# Mutating a minibinder against Flavobacterium PilA

The target was PilA from Flavobacterium, the major pilin of Tfp pilus assembly.

Target sequence: MKTFLSFFLLSLLLIGCAKEEIQSIKIKNQYTIEVPNFMSQTAILNRDASLQVQNEAKEFFTVVIDEPQAEFNEMMVALDNQYESNFTGYTNLITDNLKLMVEKNNFSEIKDVTIDDKKAKLFTIEGTVDSHEIIYHLGFIEGKKHYYQIVSWTSSKQKKANFKNMEQIVHSFKETVK

Starting minibinder: SSIRNANPIAMVRMFRRLRKFIKETGSGDLEDLLEAAKEELAAMSDDDDEEDKASLKQLIKFLESKIQ

The two are predicted to dock like this:
Amino acid sequence: MKTFLSFFLLSLLLIGCAKEEIQSIKIKNQYTIEVPNFMSQTAILNRDASLQVQNEAKEFFTVVIDEPQAEFNEMMVALDNQYESNFTGYTNLITDNLKLMVEKNNFSEIKDVTIDDKKAKLFTIEGTVDSHEIIYHLGFIEGKKHYYQIVSWTSSKQKKANFKNMEQIVHSFKETVK
Amino acid sequence: SSIRNANPIAMVRMFRRLRKFIKETGSGDLEDLLEAAKEELAAMSDDDDEEDKASLKQLIKFLESKIQ
Repeated sequence: MKTFLSFFLLSLLLIGCAKEEIQSIKIKNQYTIEVPNFMSQTAILNRDASLQVQNEAKEFFTVVIDEPQAEFNEMMVALDNQYESNFTGYTNLITDNLKLMVEKNNFSEIKDVTIDDKKAKLFTIEGTVDSHEIIYHLGFIEGKKHYYQIVSWTSSKQKKANFKNMEQIVHSFKETVK
Repeated sequence: SSIRNANPIAMVRMFRRLRKFIKETGSGDLEDLLEAAKEELAAMSDDDDEEDKASLKQLIKFLESKIQ
């Protein structure tokens, strides 16, 4: 009896440790997202983002940007649809601009996936920004009334250490808007 | 130096700037918008926010790429 109880308690400890490695962050009436426990909220990355988390020692940074669909789509119409006035146009405009910003850039294939029952596009960019070798992980998600951009980045040297967590962050996104 | 500033901050402000210029010029023509953006950059000073300057420079670079 004691042997079974000790073995059972050890199993529970292992399960508990795995669950304690993430934290859930709620943006009131909009979305939830899960990030590693080692990330801390900040206000210094992107003042226009609805969420900003980082760990400076790991060189791991994540922002969530939301854009009202109506405002973006109207802007594209006003520009004679230089980009489509939809999710495709949103993602294409942002990726075209990122190509201008990142020197010696290498884009991965764009994966069309479903996240929270929503259309999503996932890809990475590797290259140079301000003399730093950087990898970006980007997730675009077509929400109910917003387009979302979930951007994580780290130094290329930290790619192996951080990349799995970047993927898990994007896949954890859930919109809570009704 | 830290890589935290290698974020895509300019994109959000670029959209706000672009909407502002469309309204002010009454035009969706990229050359008109580029001229408006260049005039605003030229009027900025050392007292202006560095992130605002960076987003405006990024918008100019983007508009130039679409015209050429």

All structures and binding outcomes described here were computed, not measured.

## Round 1

The binder received N7->Y and R16->K. N7 had hydrogen-bonded to the backbone of target L45 and touched W153, while R16 formed a salt bridge with target D48.

The pair was predicted to be tolerated, and the starting design stayed the parent. Y7 nestled among target L98, Y136, L138, V151 and W153 and hydrogen-bonded to Q149, but K16 lost the salt bridge. Gain and loss may have cancelled.

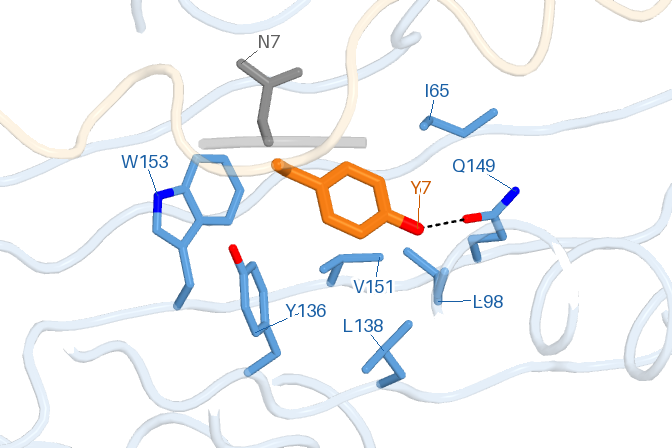
N7->Y, with the old side chain gray, the new one orange, and target residues including Y136, Q149 and W153 blue. Throughout, dashed lines are the polar contacts of just the one model drawn; some don't hold up in repeat predictions, and the text doesn't count them.

## Round 2

R4->Y, A6->V, L18->I and I22->A came together. In the binder's opening loop, R4 had paired with target E56 and A6 touched target V129. In helix 1, L18 and I22 covered target M75, A78 and L79.

The variant ranked worse. V6 and I18 kept their partners, but A22 only grazed target A78, and salt bridges to target E56 and E67 disappeared. Lost hydrophobic cover at position 22 was one plausible cause.

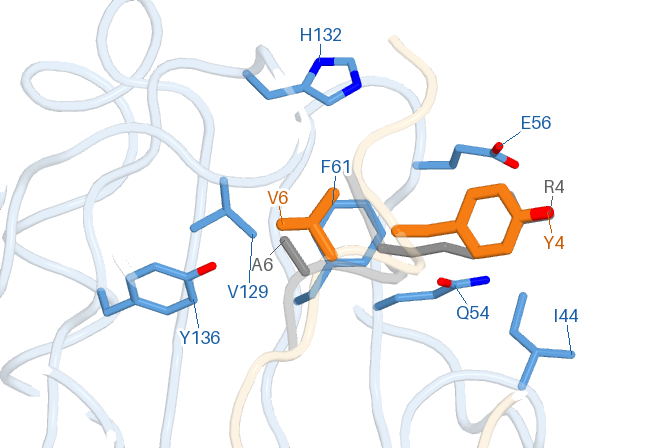
R4->Y and A6->V near target E56, F61, V129 and Y136.

## Round 3

R13->A and F62->E replaced an arginine paired with target D48 and a helix 3 ring lying against target Y83, L93, N97 and L100.

This design was far inferior by the score. E62 made only a hydrogen bond to target Y83, binder K61 let go of target L100, and A13 could form no salt bridge. A carboxylate in a largely nonpolar patch was probably the greater cost, though it was not tested alone.

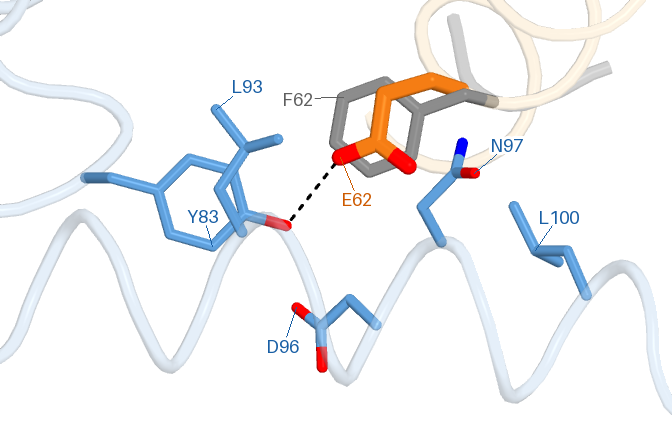
F62->E beside target Y83, L93, N97 and L100.

## Round 4

The mutations were S1->T, A6->N, L18->D and K61->M. The old residues had, respectively, brushed target H132, met V129 and Y136, rested on M75 and L79, and held L100.

They were predicted to be severely damaging. N6 added a hydrogen bond to target D130, but D18 had no stable contact and M61 shifted to target M101. Charge facing a hydrophobic surface was again a likely culprit.

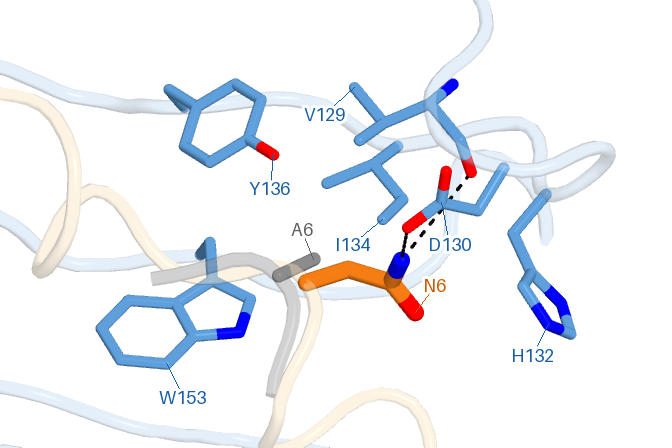
A6->N with target V129, D130, I134 and Y136.

## Round 5

S1->Q, I3->F, L30->P and Q58->N were combined. S1 had been peripheral, whereas I3 sat among target E59, F61, H132, I134, T154 and S155. L30 touched target Q82, and Q58 hydrogen-bonded to target N97.

The result ranked below the parent. F3 lost target T154 and N58 lost target N97. P30 kept its contact, although proline may have strained helix 2. The effects could not be separated.

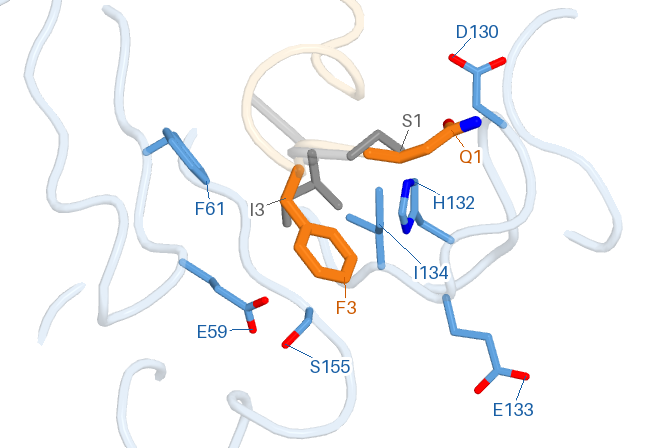
I3->F and S1->Q near target F61, H132 and I134.

## Round 6

S1->N and I3->Q changed only the opening loop, where S1 had skimmed target H132 and I3 filled the pocket by target F61 and I134.

The prediction was that the pair was damaging. Q3 kept the backbone hydrogen bond to target W153 but packed against only F61 and S155. Since S1 had made so little contact, the pocket's preference for a nonpolar side chain seemed the best explanation.

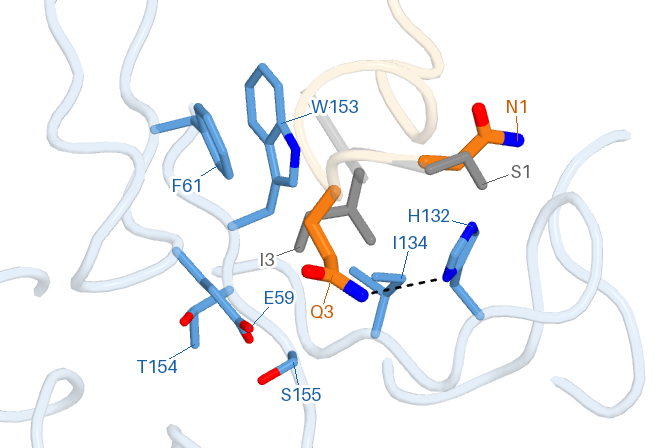
I3->Q and S1->N with target F61, I134, W153 and S155.

## Round 7

R19->Y and K66->I removed two positive charges. R19, in helix 1, had bridged target E67 and E71. K66, near the end of helix 3, paired with target D96 and hydrogen-bonded to Y83.

By the score, the variant was inferior. Y19 lay on target E71 and M75 and hydrogen-bonded to E74, while I66 touched target Q82. These contacts apparently did not make up for the lost charge pairing and thinner packing nearby.

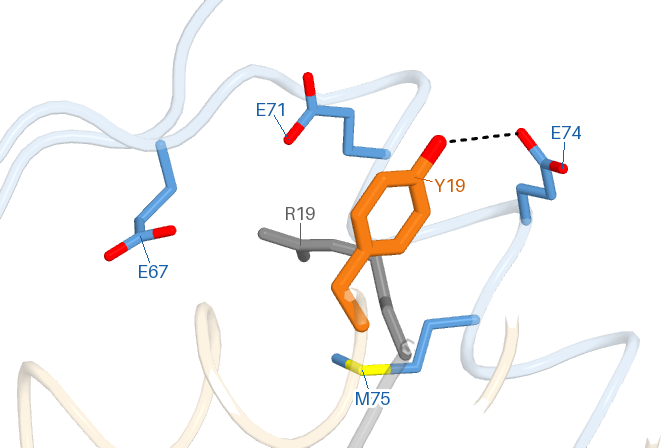
R19->Y facing target E67, E71, E74 and M75.

## Round 8

Next came M11->G, E51->Q, Q58->N and K66->L. M11 had rested on target I94 and N97, Q58 also engaged target N97, and E51 and K66 paired with target R47 and D96, respectively.

The ranking hardly moved, so the parent was kept. G11 gave up most of its packing and N58 touched only target M101. However, Q51 bonded to the backbone of target L45, L66 lay against target Q82 and Y83, and binder D52 picked up target R47, which may have compensated.

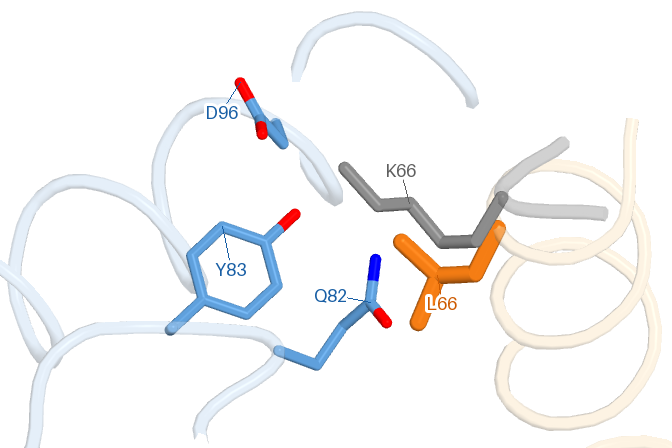
K66->L beside target Q82, Y83 and D96.

## Round 9

This round made A6->L, M11->G, I22->L and Q58->K. A6 had touched target V129, I22 had covered target A78 and L79, and both M11 and Q58 met target N97.

The combination ranked worse. L6 spread onto target D130, H132 and I134, L22 kept its partners, and neither G11 nor K58 held target N97. Similar losses had been tolerated in round 8, so the contacts did not explain the difference.

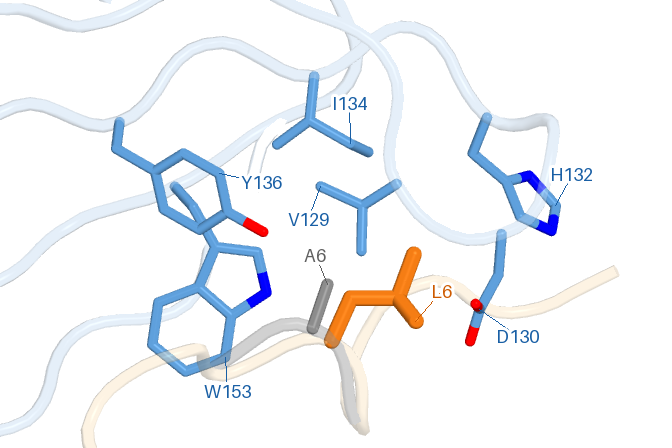
A6->L near target V129, D130, H132 and I134.

## Round 10

F15->L was joined by G28->V, L30->M and E51->H. From helix 1, F15 had reached target E67, F72, M75, Y90 and L93. G28 lay near target A78 and L79, L30 touched target Q82, and E51 paired with target R47.

Together they were predicted to be damaging. L15 retained only target L93, and H51 had no lasting partner. New packing by V28 probably could not offset a poorly filled pocket at position 15.

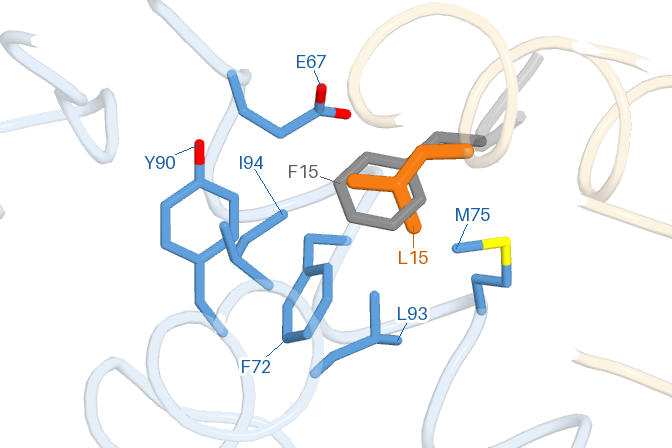
F15->L among target F72, M75, Y90 and L93.

## Round 11

The binder took R4->S and V12->P. R4 had lain across target I44, L45 and F61 and paired with E56. V12, early in helix 1, touched target D48 and I65.

This design ranked better and became the parent. S4 touched only target F61, P12 kept valine's partners, and binder D52 gained a salt bridge to target R47. Proline often suits a helix's first turn and may have steadied it, but neither mutation was isolated.

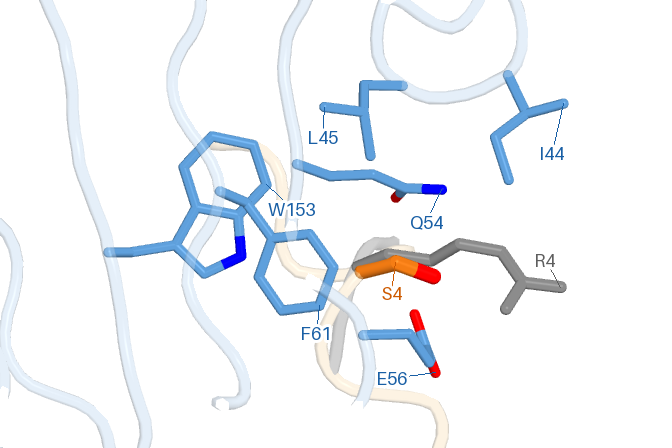
R4->S with target I44, L45, E56 and F61.

## Round 12

I3->L, I9->E, S55->A and F62->W were made on the new parent. I3 had occupied the pocket at target F61, I9 touched target N46 and L98, S55 had no steady partner, and F62 lay against the patch around target Y83.

They were predicted to be tolerated but were not retained. L3 preserved most pocket contacts, E9 met target I65, and W62 added a hydrogen bond to target Y83. Both hydrophobic sites seemed to accept similar chemistry.

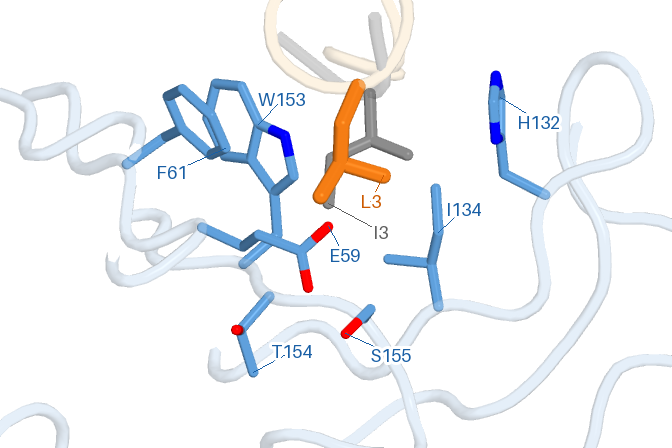
I3->L among target F61, H132, I134 and T154.

## Round 13

I3->W enlarged the residue between target F61 and I134, while K66->G removed the side chain that had engaged target Y83 and D96.

The parent remained superior by the score. W3 hydrogen-bonded to target E59 and reached E133 but, like F3, lost target T154. G66 made almost no contact. Either an oversized ring or the uncovered target Y83 could have been responsible.

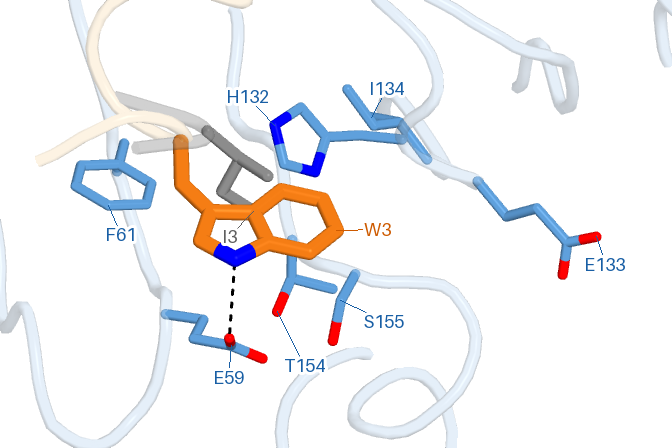
I3->W beside target E59, F61, E133 and T154.

## Round 14

A6->M and A10->N altered two loop alanines. The first had touched target V129 and made a backbone hydrogen bond to Y136, and the second only brushed target N46.

The variant ranked level with the parent, which stayed. M6 extended to target H132 and I134, while N10 remained marginal. Extra contact along this edge appeared to be worth little.

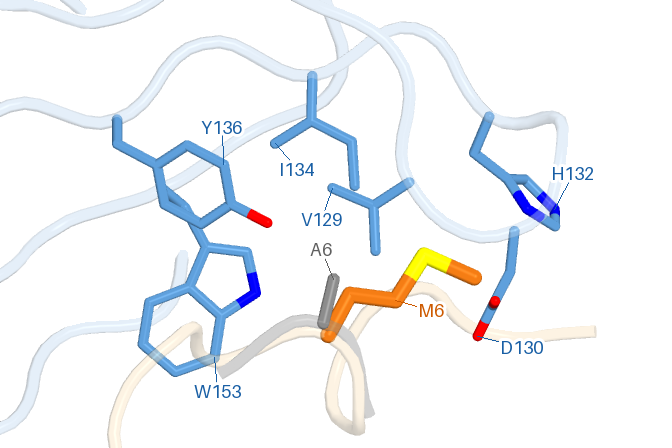
A6->M near target V129, H132, I134 and Y136.

## Round 15

N7->F, E51->Q, F62->W and K66->L were introduced. N7 had contacted target L45 and W153, E51 paired with target R47, and F62 and K66 shared target Y83, with K66 also bridging to target D96.

The set was predicted to be advantageous, and all four mutations were carried forward. F7 settled against target V63, Y136, V151 and W153. W62 kept phenylalanine's partners and hydrogen-bonded to target Y83, L66 covered target Q82 and Y83, and Q51 made only glancing contacts. Better packing plausibly outweighed two lost salt bridges, though no single mutation could be credited.

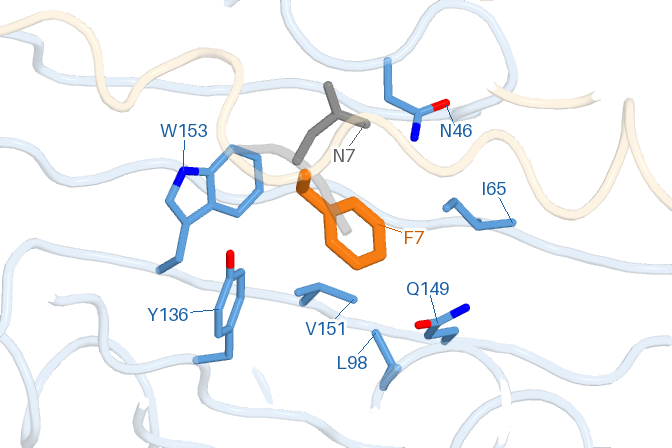
N7->F with target Y136, V151 and W153.

## Round 16

R13->H, Q51->H, Q58->E and L66->F followed. R13 had paired with target D48, Q51 was barely engaged, Q58 hydrogen-bonded to target N97, and L66 touched target Q82 and Y83.

The design ranked far worse. H13 held target D48 only through a backbone hydrogen bond, and E58 left target N97 for M101. F66 stayed on target Y83, but binder W62 lost its hydrogen bond there. These polar losses may have added up.

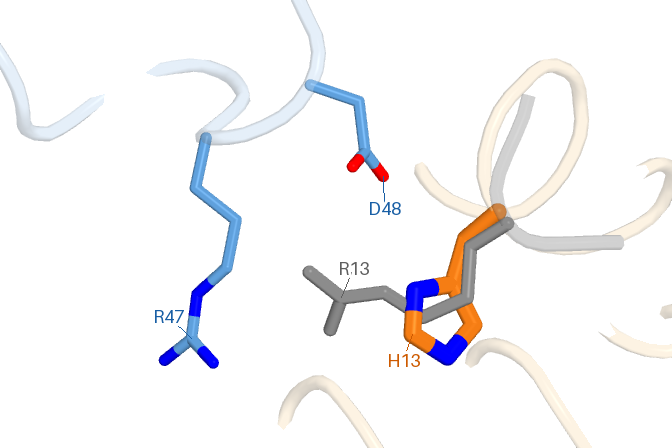
R13->H beside target R47 and D48.

## Round 17

I22->L and L41->Y changed a helix 1 residue resting on target A78 and L79 and a helix 2 residue with no regular target contact.

The score was essentially unchanged, and so the parent stood. L22 kept target A78 alone, and Y41 found no partner. Leucine presumably supplied enough nonpolar cover.

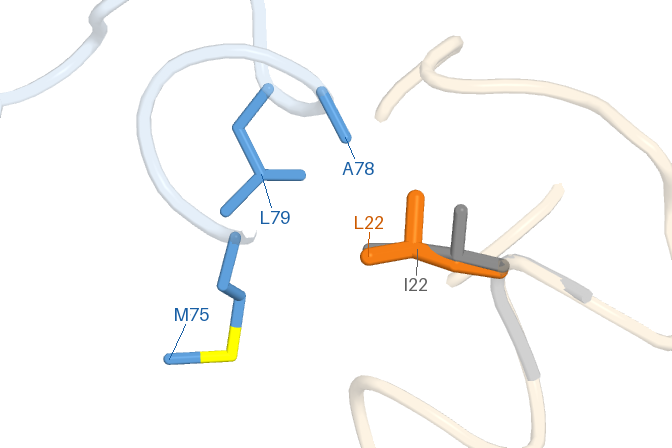
I22->L near target M75, A78 and L79.

## Round 18

S1->R, A10->H, R13->W and L18->V were tried together. S1 and A10 had only skimmed the target. R13 paired with target D48 but sat near the like-charged R47, and L18 touched target M75.

The changes were predicted to be tolerated, without displacing the parent. W13 made a backbone hydrogen bond to target D48, and V18 touched target M75 and L79, although binder I22 lost its contacts. Relief of repulsion may have balanced the missing salt bridge.

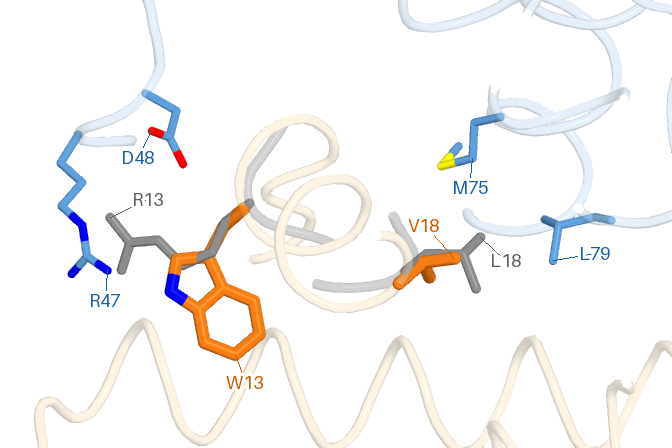
R13->W and L18->V with target R47, D48, M75 and L79.

## The best design and what PilA wants

The round 15 design was the best overall. It ranked better than the start and had a confidently predicted interface, carrying R4->S, N7->F, V12->P, E51->Q, F62->W and K66->L.

Final sequence: SSISNAFPIAMPRMFRRLRKFIKETGSGDLEDLLEAAKEELAAMSDDDDEQDKASLKQLIKWLESLIQ

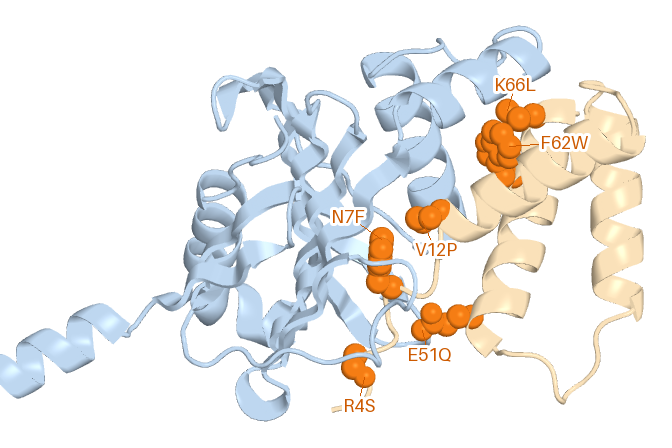
The final complex, with the target pale blue, the binder pale orange, and side chains that differ from the start as orange spheres.

Because mutations always came in groups, the preferences at each position were inferred. In the binder's opening loop, the predictions favored isoleucine or leucine at 3, against target F61 and I134, and accommodated an aromatic ring at 7, against target Y136 and W153. Serine at 4 and proline at 12 were favored as a pair.

Along the helices, they favored phenylalanine at 15, aliphatic residues at 18 and 22 over target M75 to L79, and phenylalanine or tryptophan at 62, with leucine or lysine at 66, beside target Y83. The best design also kept R19 opposite target E67 and E71, and Q58 on target N97.

The predictions argued against acidic residues at binder positions 18, 62 and possibly 58, glutamine or large rings at 3, and smaller side chains at 15 and 22.